We start with a nanobody of 125 residues, sitting against a GSKIP domain-containing protein from Hymenochaetaceae.

The target reads: MPSTSASPSSGSSSFFRTELEHALSEQLFGIAGYSMQSSATAHDASAAVTLLERVQIIITLTIRGYQVTGGPVPANENPEFEDLEALLQHYSPMYNTKRTELLVAKLSAESVSDSSW

The starting design reads: QVQLQESGGGLVQPGGSLRLSCAASGLTDSIKIMGWFRQAPGKEREFVAMIVLGSGFTDYADSVKGRFTISRDNGKNTVYLQMDSLKPEDTAVYYCAAKFTRKMMFRQADRYDSWGQGTQVTVSS

The predicted pose of the binder on its target:
């Protein structure tokens, strides 16, 4: 079986884009939406993210982590985060509320009869 | 639950080559990133190279870029560090490490979850 791990990339320009898009897709419950920017390189990727607060920020992912790099945020230094969840918790009180609501709803769903067959 | 075992260290002359191996066993599906670190006597453990197992993305310390190559086998159970053009400054114990998340900060040793016992590399004439 001459199987090939024929994917030749060892650090393709798509790594940060793929990782950022995957992370954002997991957070749809807690954001209004996102749009990937076309400026991805081997070293970074960015997306415009609309928060539940109806504010749009730019999130950039690099080897150093997730960082807000644009939008109506303080002019102060914006910290780098290990994961997208930590970034959203820092900037979006409504994200935190929605996360809590989903945890409560999940626990409450066990009291709902699943009388459908 | 992941065990890592390094091999391939030894004594080599300057300009020579070695290939280190790190075999992973146990719950290997939990491993997202593999890294190599090294520690010379009296120094802190320092980052050498890493690979993200899913994508194949790699990163290297500036001091080894162009001389060392990290790679993996098809099964994700073994990673390698090919070390070429070795210098006396590369003398160290080399450690393999595994990270169970794809969270960033790949170069920081305290972000790695499991470690091998280390293998000695000595570059000396």
């Amino acid at each position: 079986m001459p199987s090939t791990s024929a994917s030749p990339s060892s650090g393709s320009s798509s790594f940060f884009r793929t990782e950022l898009e995957h992370a954002l897709s997991e957070q749809l419950f807690g954001i209004a939406g996102y749009s990937m920017q076309s400026s991805a390189t081997a070293h970074d990727a960015s997306a415009a993210v609309t928060l539940l607060e109806r504010v749009q920020i730019i999130i950039t992912l690099t080897i150093r982590g997730y960082q807000v790099t644009g939008g109506p945020v303080p002019a102060n230094e914006n910290p780098e985060f290990e994961d997208l969840e930590a970034l959203l918790q820092h900037y979006s009180p409504m994200y935190n509320t929605k996360r809590t609501e989903l945890l409560v709803a999940k626990l409450s769903a066990e009291s709902v009869s699943d009388s459908s067959w | 639950q992941v065990q890592l075992q390094e091999s391939g260290g030894g004594l080599v002359q300057p300009g020579g080559s070695l290939r280190l191996s790190c075999a992973a066993s146990g719950l290997t599906d939990s491993i997202k990133i593999m890294g190599w670190f090294r520690q010379a006597p009296g120094k802190e453990r320092e980052f050498v190279a890493m690979i993200v197992l899913g994508s194949g993305f790699t990163d290297y310390a500036d001091s080894v870029k162009g001389r060392f190559t990290i790679s993996r086998d098809n099964g994700k159970n073994t990673v390698y560090l090919q070390m070429d053009s070795l210098k006396p400054e590369d003398t160290a114990v080399y450690y393999c490490a595994a990270k169970f998340t794809r969270k960033m900060m790949f170069r920081q040793a305290d972000r790695y979850d499991s470690w091998g016992q280390g293998t000695q590399v000595t570059v000396s004439s």

Every structure here is computed, and every verdict on binding is a prediction rather than a measurement. Numbering is sequential along each chain, with no antibody scheme.

The binder's CDR2 lays Val52 and Phe57 against a hydrophobic patch around the target's Phe15, Phe16 and Ile63. From CDR3, Phe106 joins them, while Met104 and Met105 settle by the target's Glu82. The binder's Arg102, Lys103 and Arg111 form salt bridges with the target's Glu19, Asp83 and Glu82, respectively. This design is our first incumbent, the best so far, on which each variant is built.

We begin with Arg102 to Lys, and the predicted interaction is unaffected. Lysine keeps the salt bridge to Glu19, on a target helix, and packs against it too. Either positive side chain seems to serve in this setting, and the incumbent keeps arginine.

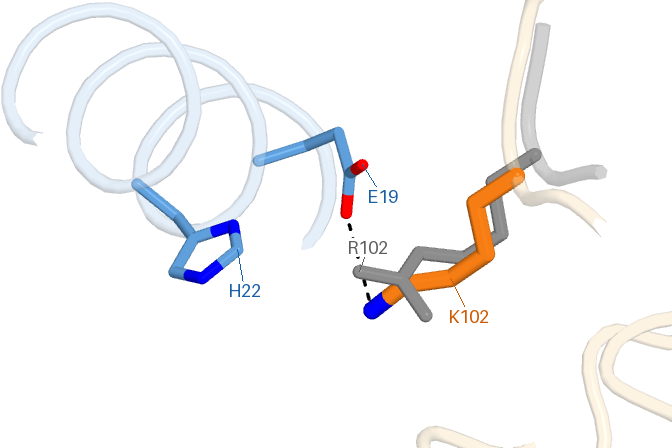
Arg102 to Lys, with the old side chain gray, the new one orange, and the target's Glu19 and His22 blue. Dashes in these pictures mark polar contacts in a single prediction; the text follows the consensus of the predictions, so the two can differ.

Carrying Arg111 to Tyr, the binder is impaired in predicted binding. Arginine lies against the target's Glu82 and pairs with its charge, which neutral tyrosine cannot do. That is the likely cost, though the variant cannot be placed reliably.

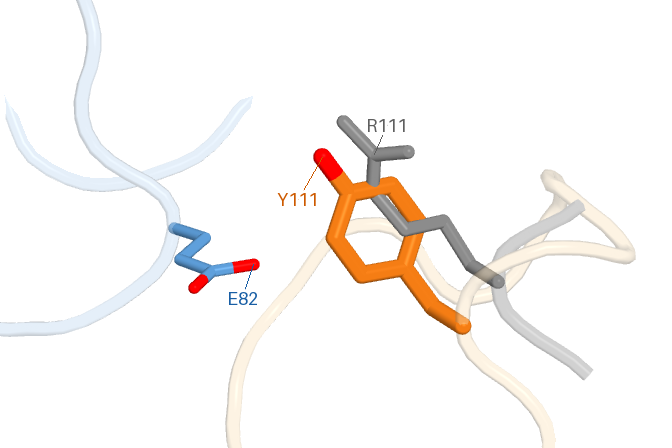
Arg111 to Tyr, beside the target's Glu82.

The Phe106 to Tyr variant should bind less tightly than the incumbent. Phenylalanine rests on the target's Phe15 and Ile63, where an added hydroxyl may be unwelcome. With no trustworthy pose for tyrosine, that remains an inference.

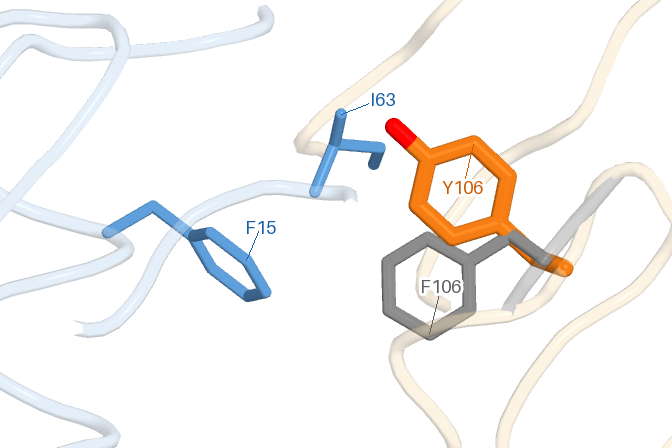
Phe106 to Tyr, laid onto the earlier design's pose, with the target's Phe15 and Ile63.

Now we take Ser55 to Asn together with Gly56 to Tyr, in CDR2, and computed affinity turns out lower. The original residues only graze the target, around Ser9 to Gly11 and Phe15, and the variant's placement is uncertain. Added bulk or lost glycine flexibility could be responsible, but we cannot separate the edits.

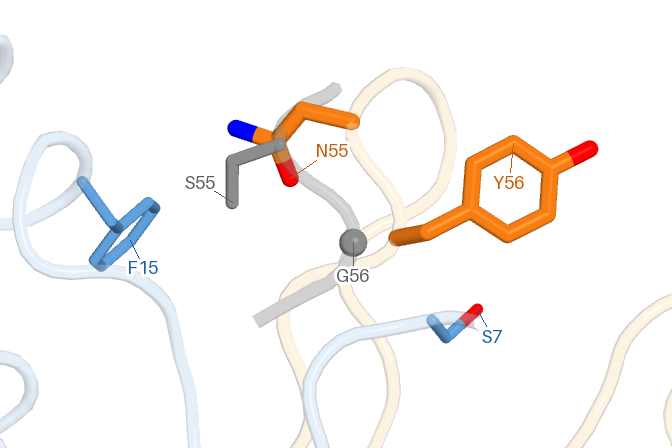
Ser55 to Asn and Gly56 to Tyr, with the target's Ser7 and Phe15.

Over in CDR1, Lys32 to Tyr raises predicted affinity above the incumbent's. Lysine has no lasting contact with the target, whereas tyrosine hydrogen-bonds to its Glu19. Presumably the rigid ring holds a donor where the flexible lysine does not. This variant becomes the incumbent.

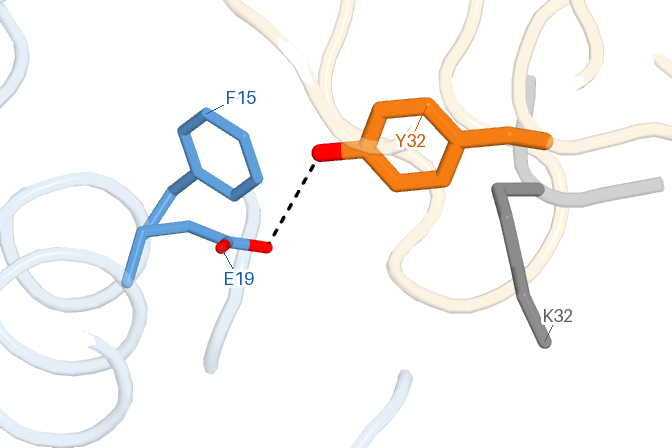
Lys32 to Tyr, with the target's Phe15 and Glu19.

With Lys103 to Phe in place, the target is expected to be engaged less well. Lysine lies along the target's Glu82 and Asp83, forming a salt bridge with the latter. No dependable pose emerges for phenylalanine, but an uncharged ring seems a poor partner for that acidic loop.

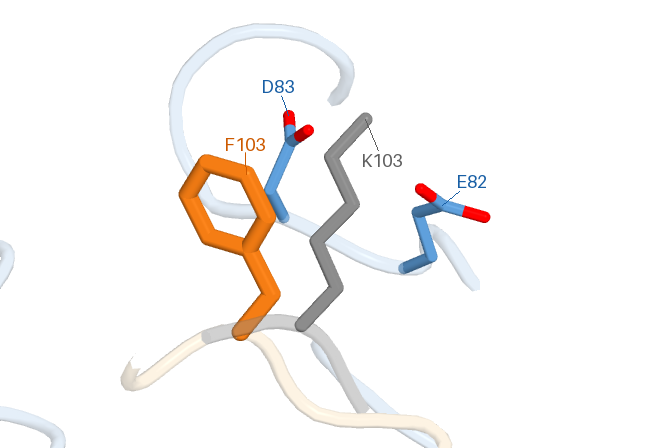
Lys103 to Phe, beside the target's Glu82 and Asp83.

Next comes Phe57 to Ile, and the modelled interaction suffers badly. The phenyl ring spans the target's Phe15, Phe16 and Ile63. Isoleucine is also hydrophobic, but smaller and branched, and probably cannot cover the same surface. Its own contacts are unresolved.

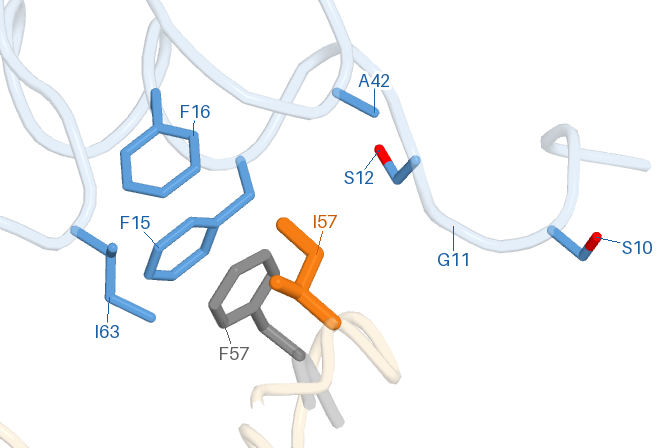
Phe57 to Ile, among target residues including Phe15, Phe16, Ala42 and Ile63.

Carrying Phe106 to Leu, the binder is about unchanged in predicted binding. Leucine gives up the target's Phe15 but stays on Ile63 and adds a backbone hydrogen bond to it. Meanwhile the target's Glu82 gains a salt bridge from the binder's Lys103 and loses packing from Met104. So this position seems to accept a nonpolar side chain without a ring. The incumbent keeps Phe106.

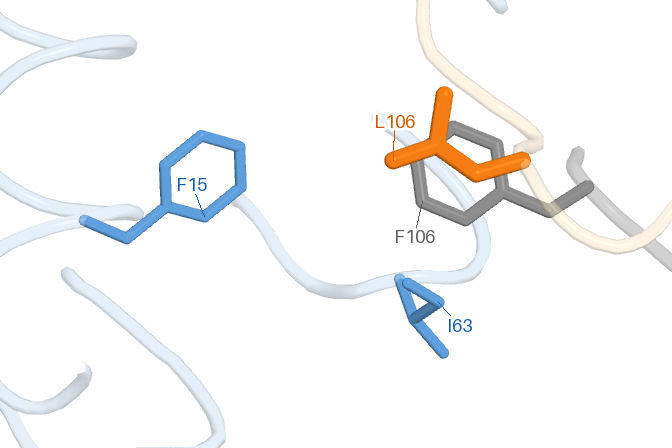
Phe106 to Leu, with the target's Phe15 and Ile63.

The variant pairing Gly54 to Leu with Ser55 to Leu should bind less tightly than the incumbent. Position 54 has no stable contact either way, while Leu55 packs against the target's Phe15, which serine only brushes. These contacts do not explain the loss; perhaps the loop is strained.

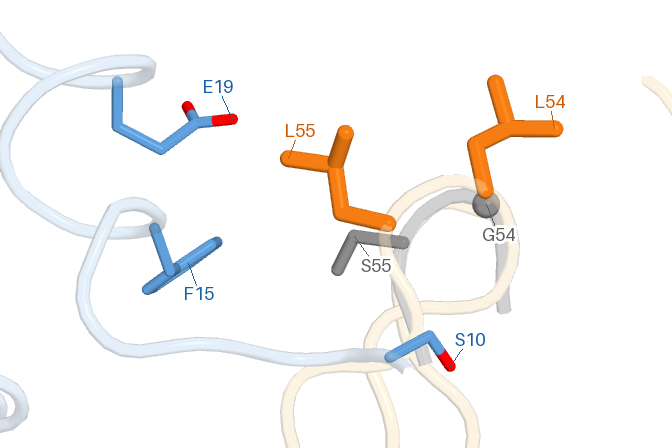
Gly54 to Leu and Ser55 to Leu, with the target's Ser10, Phe15 and Glu19.

Following Phe57 to Trp, computed affinity comes out about the same. Tryptophan holds on to the target's Phe15 and Phe16, though it loses Ile63. Set beside isoleucine, this suggests that a broad aromatic face is what counts here. Phe57 stays.

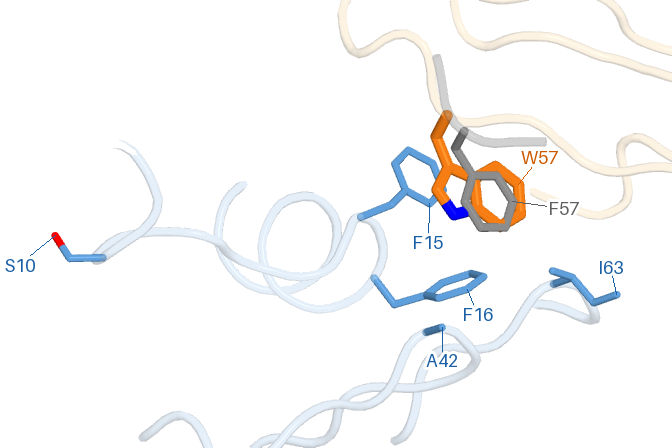
Phe57 to Trp, with target residues including Phe15, Phe16 and Ile63.

Against the incumbent, Asp29 to Ser together with Met105 to Phe raises predicted affinity greatly. Position 29, in CDR1, makes no steady contact before or after. Methionine lies on the target's Glu80, Phe81 and Glu82; phenylalanine trades Glu80 for Arg64, reaching across to another target loop. The binder's Met104 also swaps the target's Glu19 for Ile63, and its Arg111 stops packing against Glu82. The ring is a tempting explanation, but this variant alone cannot assign credit. Both edits enter the incumbent.

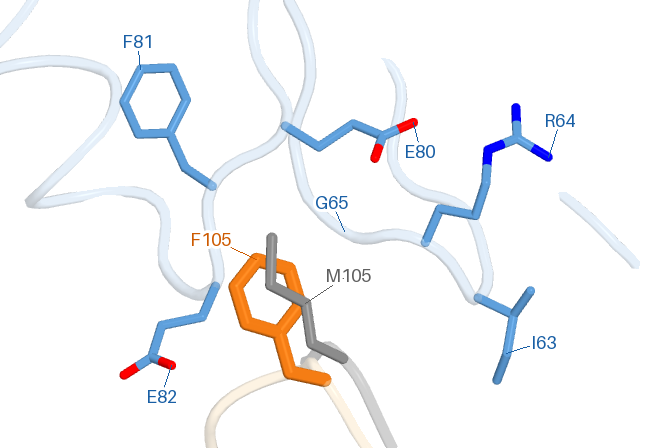
Met105 to Phe, with the target's Ile63 to Gly65 and Glu80 to Glu82.

With Arg102 to Ala in place, the target is predicted to be held less well. In this incumbent, arginine bridges to the target's Glu19 and also packs against and hydrogen-bonds to His22. Alanine, short and uncharged, keeps none of that, which plausibly explains the drop.

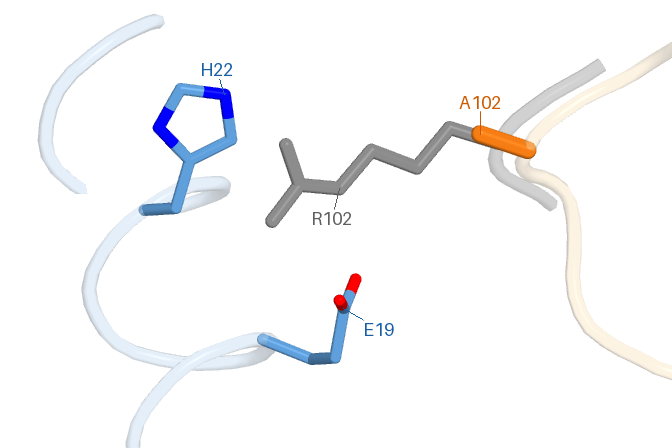
Arg102 to Ala, with the target's Glu19 and His22.

Now we take Phe105 to Met, keeping Ser29, and the modelled interaction suffers severely. Methionine returns to the target's Glu80, Phe81 and Glu82 and loses Arg64, while the binder's Met104 leaves the target's Ile63. This isolates position 105 and points to phenylalanine as the main source of the earlier gain.

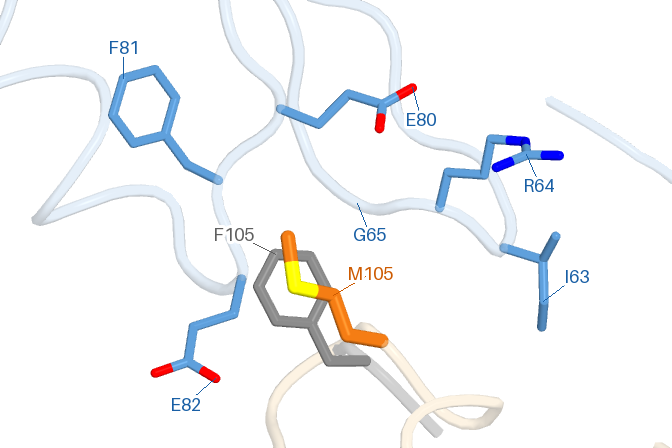
Phe105 to Met, with target residues including Arg64, Glu80, Phe81 and Glu82.

Carrying Phe105 to Thr, the binder is greatly impaired in predicted binding. Threonine keeps the target's Glu82 but loses Arg64 and Phe81. The pose shifts: the binder's Met104 trades packing on the target's Ile63 and Glu82 for Phe15 and Phe16, and its Arg102 leans onto Glu19. A small polar side chain apparently cannot span the target's loops.

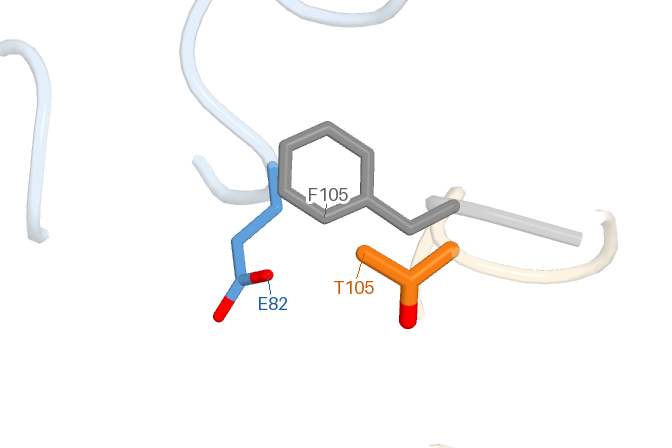
Phe105 to Thr, with the old binder laid onto the new pose, beside the target's Glu82.

The Ile33 to Ala variant should bind more tightly than the incumbent. Neither side chain at this CDR1 position touches the target steadily, so the effect is presumably indirect. The pose shifts, the binder's Met104 regains the target's Glu19 while leaving Ile63, and Arg111 again packs against the target's Glu82. Removing bulk may let the binder's loops settle differently. We carry Ala33 forward.

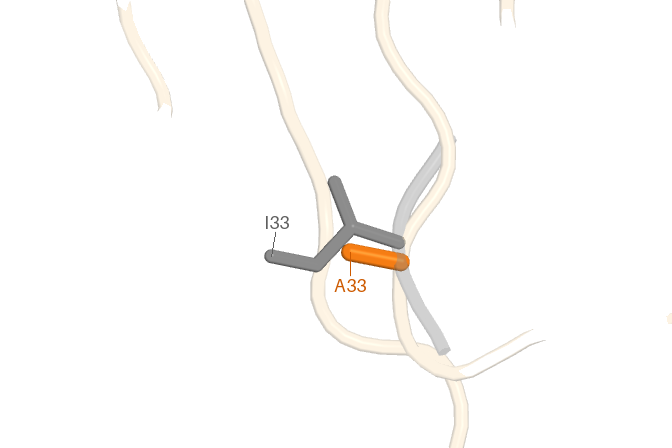
Ile33 to Ala, with no target residue near enough to draw.

Following Arg102 to Lys on this incumbent, computed affinity turns out lower. Arginine holds the target's Glu19 and His22; lysine keeps neither, and the binder's Tyr32 loses its hydrogen bond to Glu19 as well. The same edit is neutral in the starting design, so arginine seems to matter more once this polar network surrounds it.

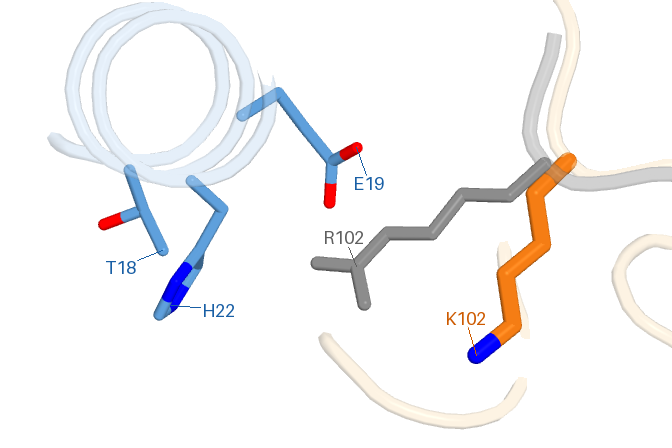
Arg102 to Lys, with the target's Thr18, Glu19 and His22.

That leaves the Ala33 incumbent as the best overall, carrying Asp29 to Ser, Lys32 to Tyr, Ile33 to Ala and Met105 to Phe. It is predicted to bind far better than the start, with a confidently modelled interface.

Its sequence reads: QVQLQESGGGLVQPGGSLRLSCAASGLTSSIYAMGWFRQAPGKEREFVAMIVLGSGFTDYADSVKGRFTISRDNGKNTVYLQMDSLKPEDTAVYYCAAKFTRKMFFRQADRYDSWGQGTQVTVSS

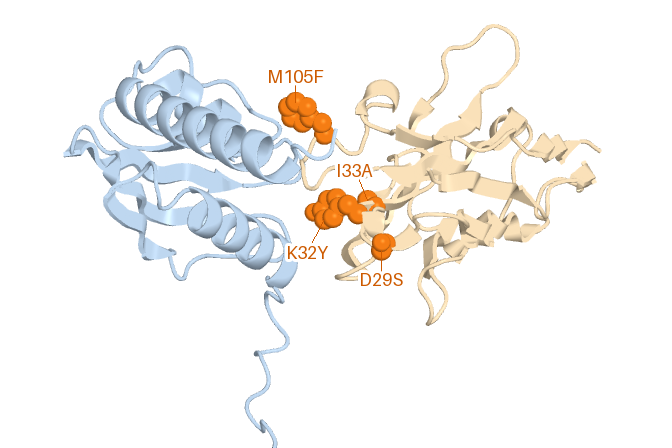
The whole final complex, with the target pale blue, the binder pale orange, and side chains that differ from the start as orange spheres.

So what does this target want? The predictions favor aromatic rings at two binder positions: phenylalanine at 105, reaching the target's Arg64 and Phe81, and phenylalanine or tryptophan at 57, over its Phe15 and Phe16. Binder position 106 accepts phenylalanine or leucine. Met104 sits centrally, with a backbone hydrogen bond to the target's Glu82, although no variant tests it.

Around that core, they favor the binder's Arg102 and Tyr32 at the target's Glu19, positive Lys103 and Arg111 against its Asp83 and Glu82, and a small alanine at binder position 33. They argue against removing those positive charges, losing the rings at 57 or 105, adding a hydroxyl at 106, or putting pairs of bulkier residues into positions 54 to 56.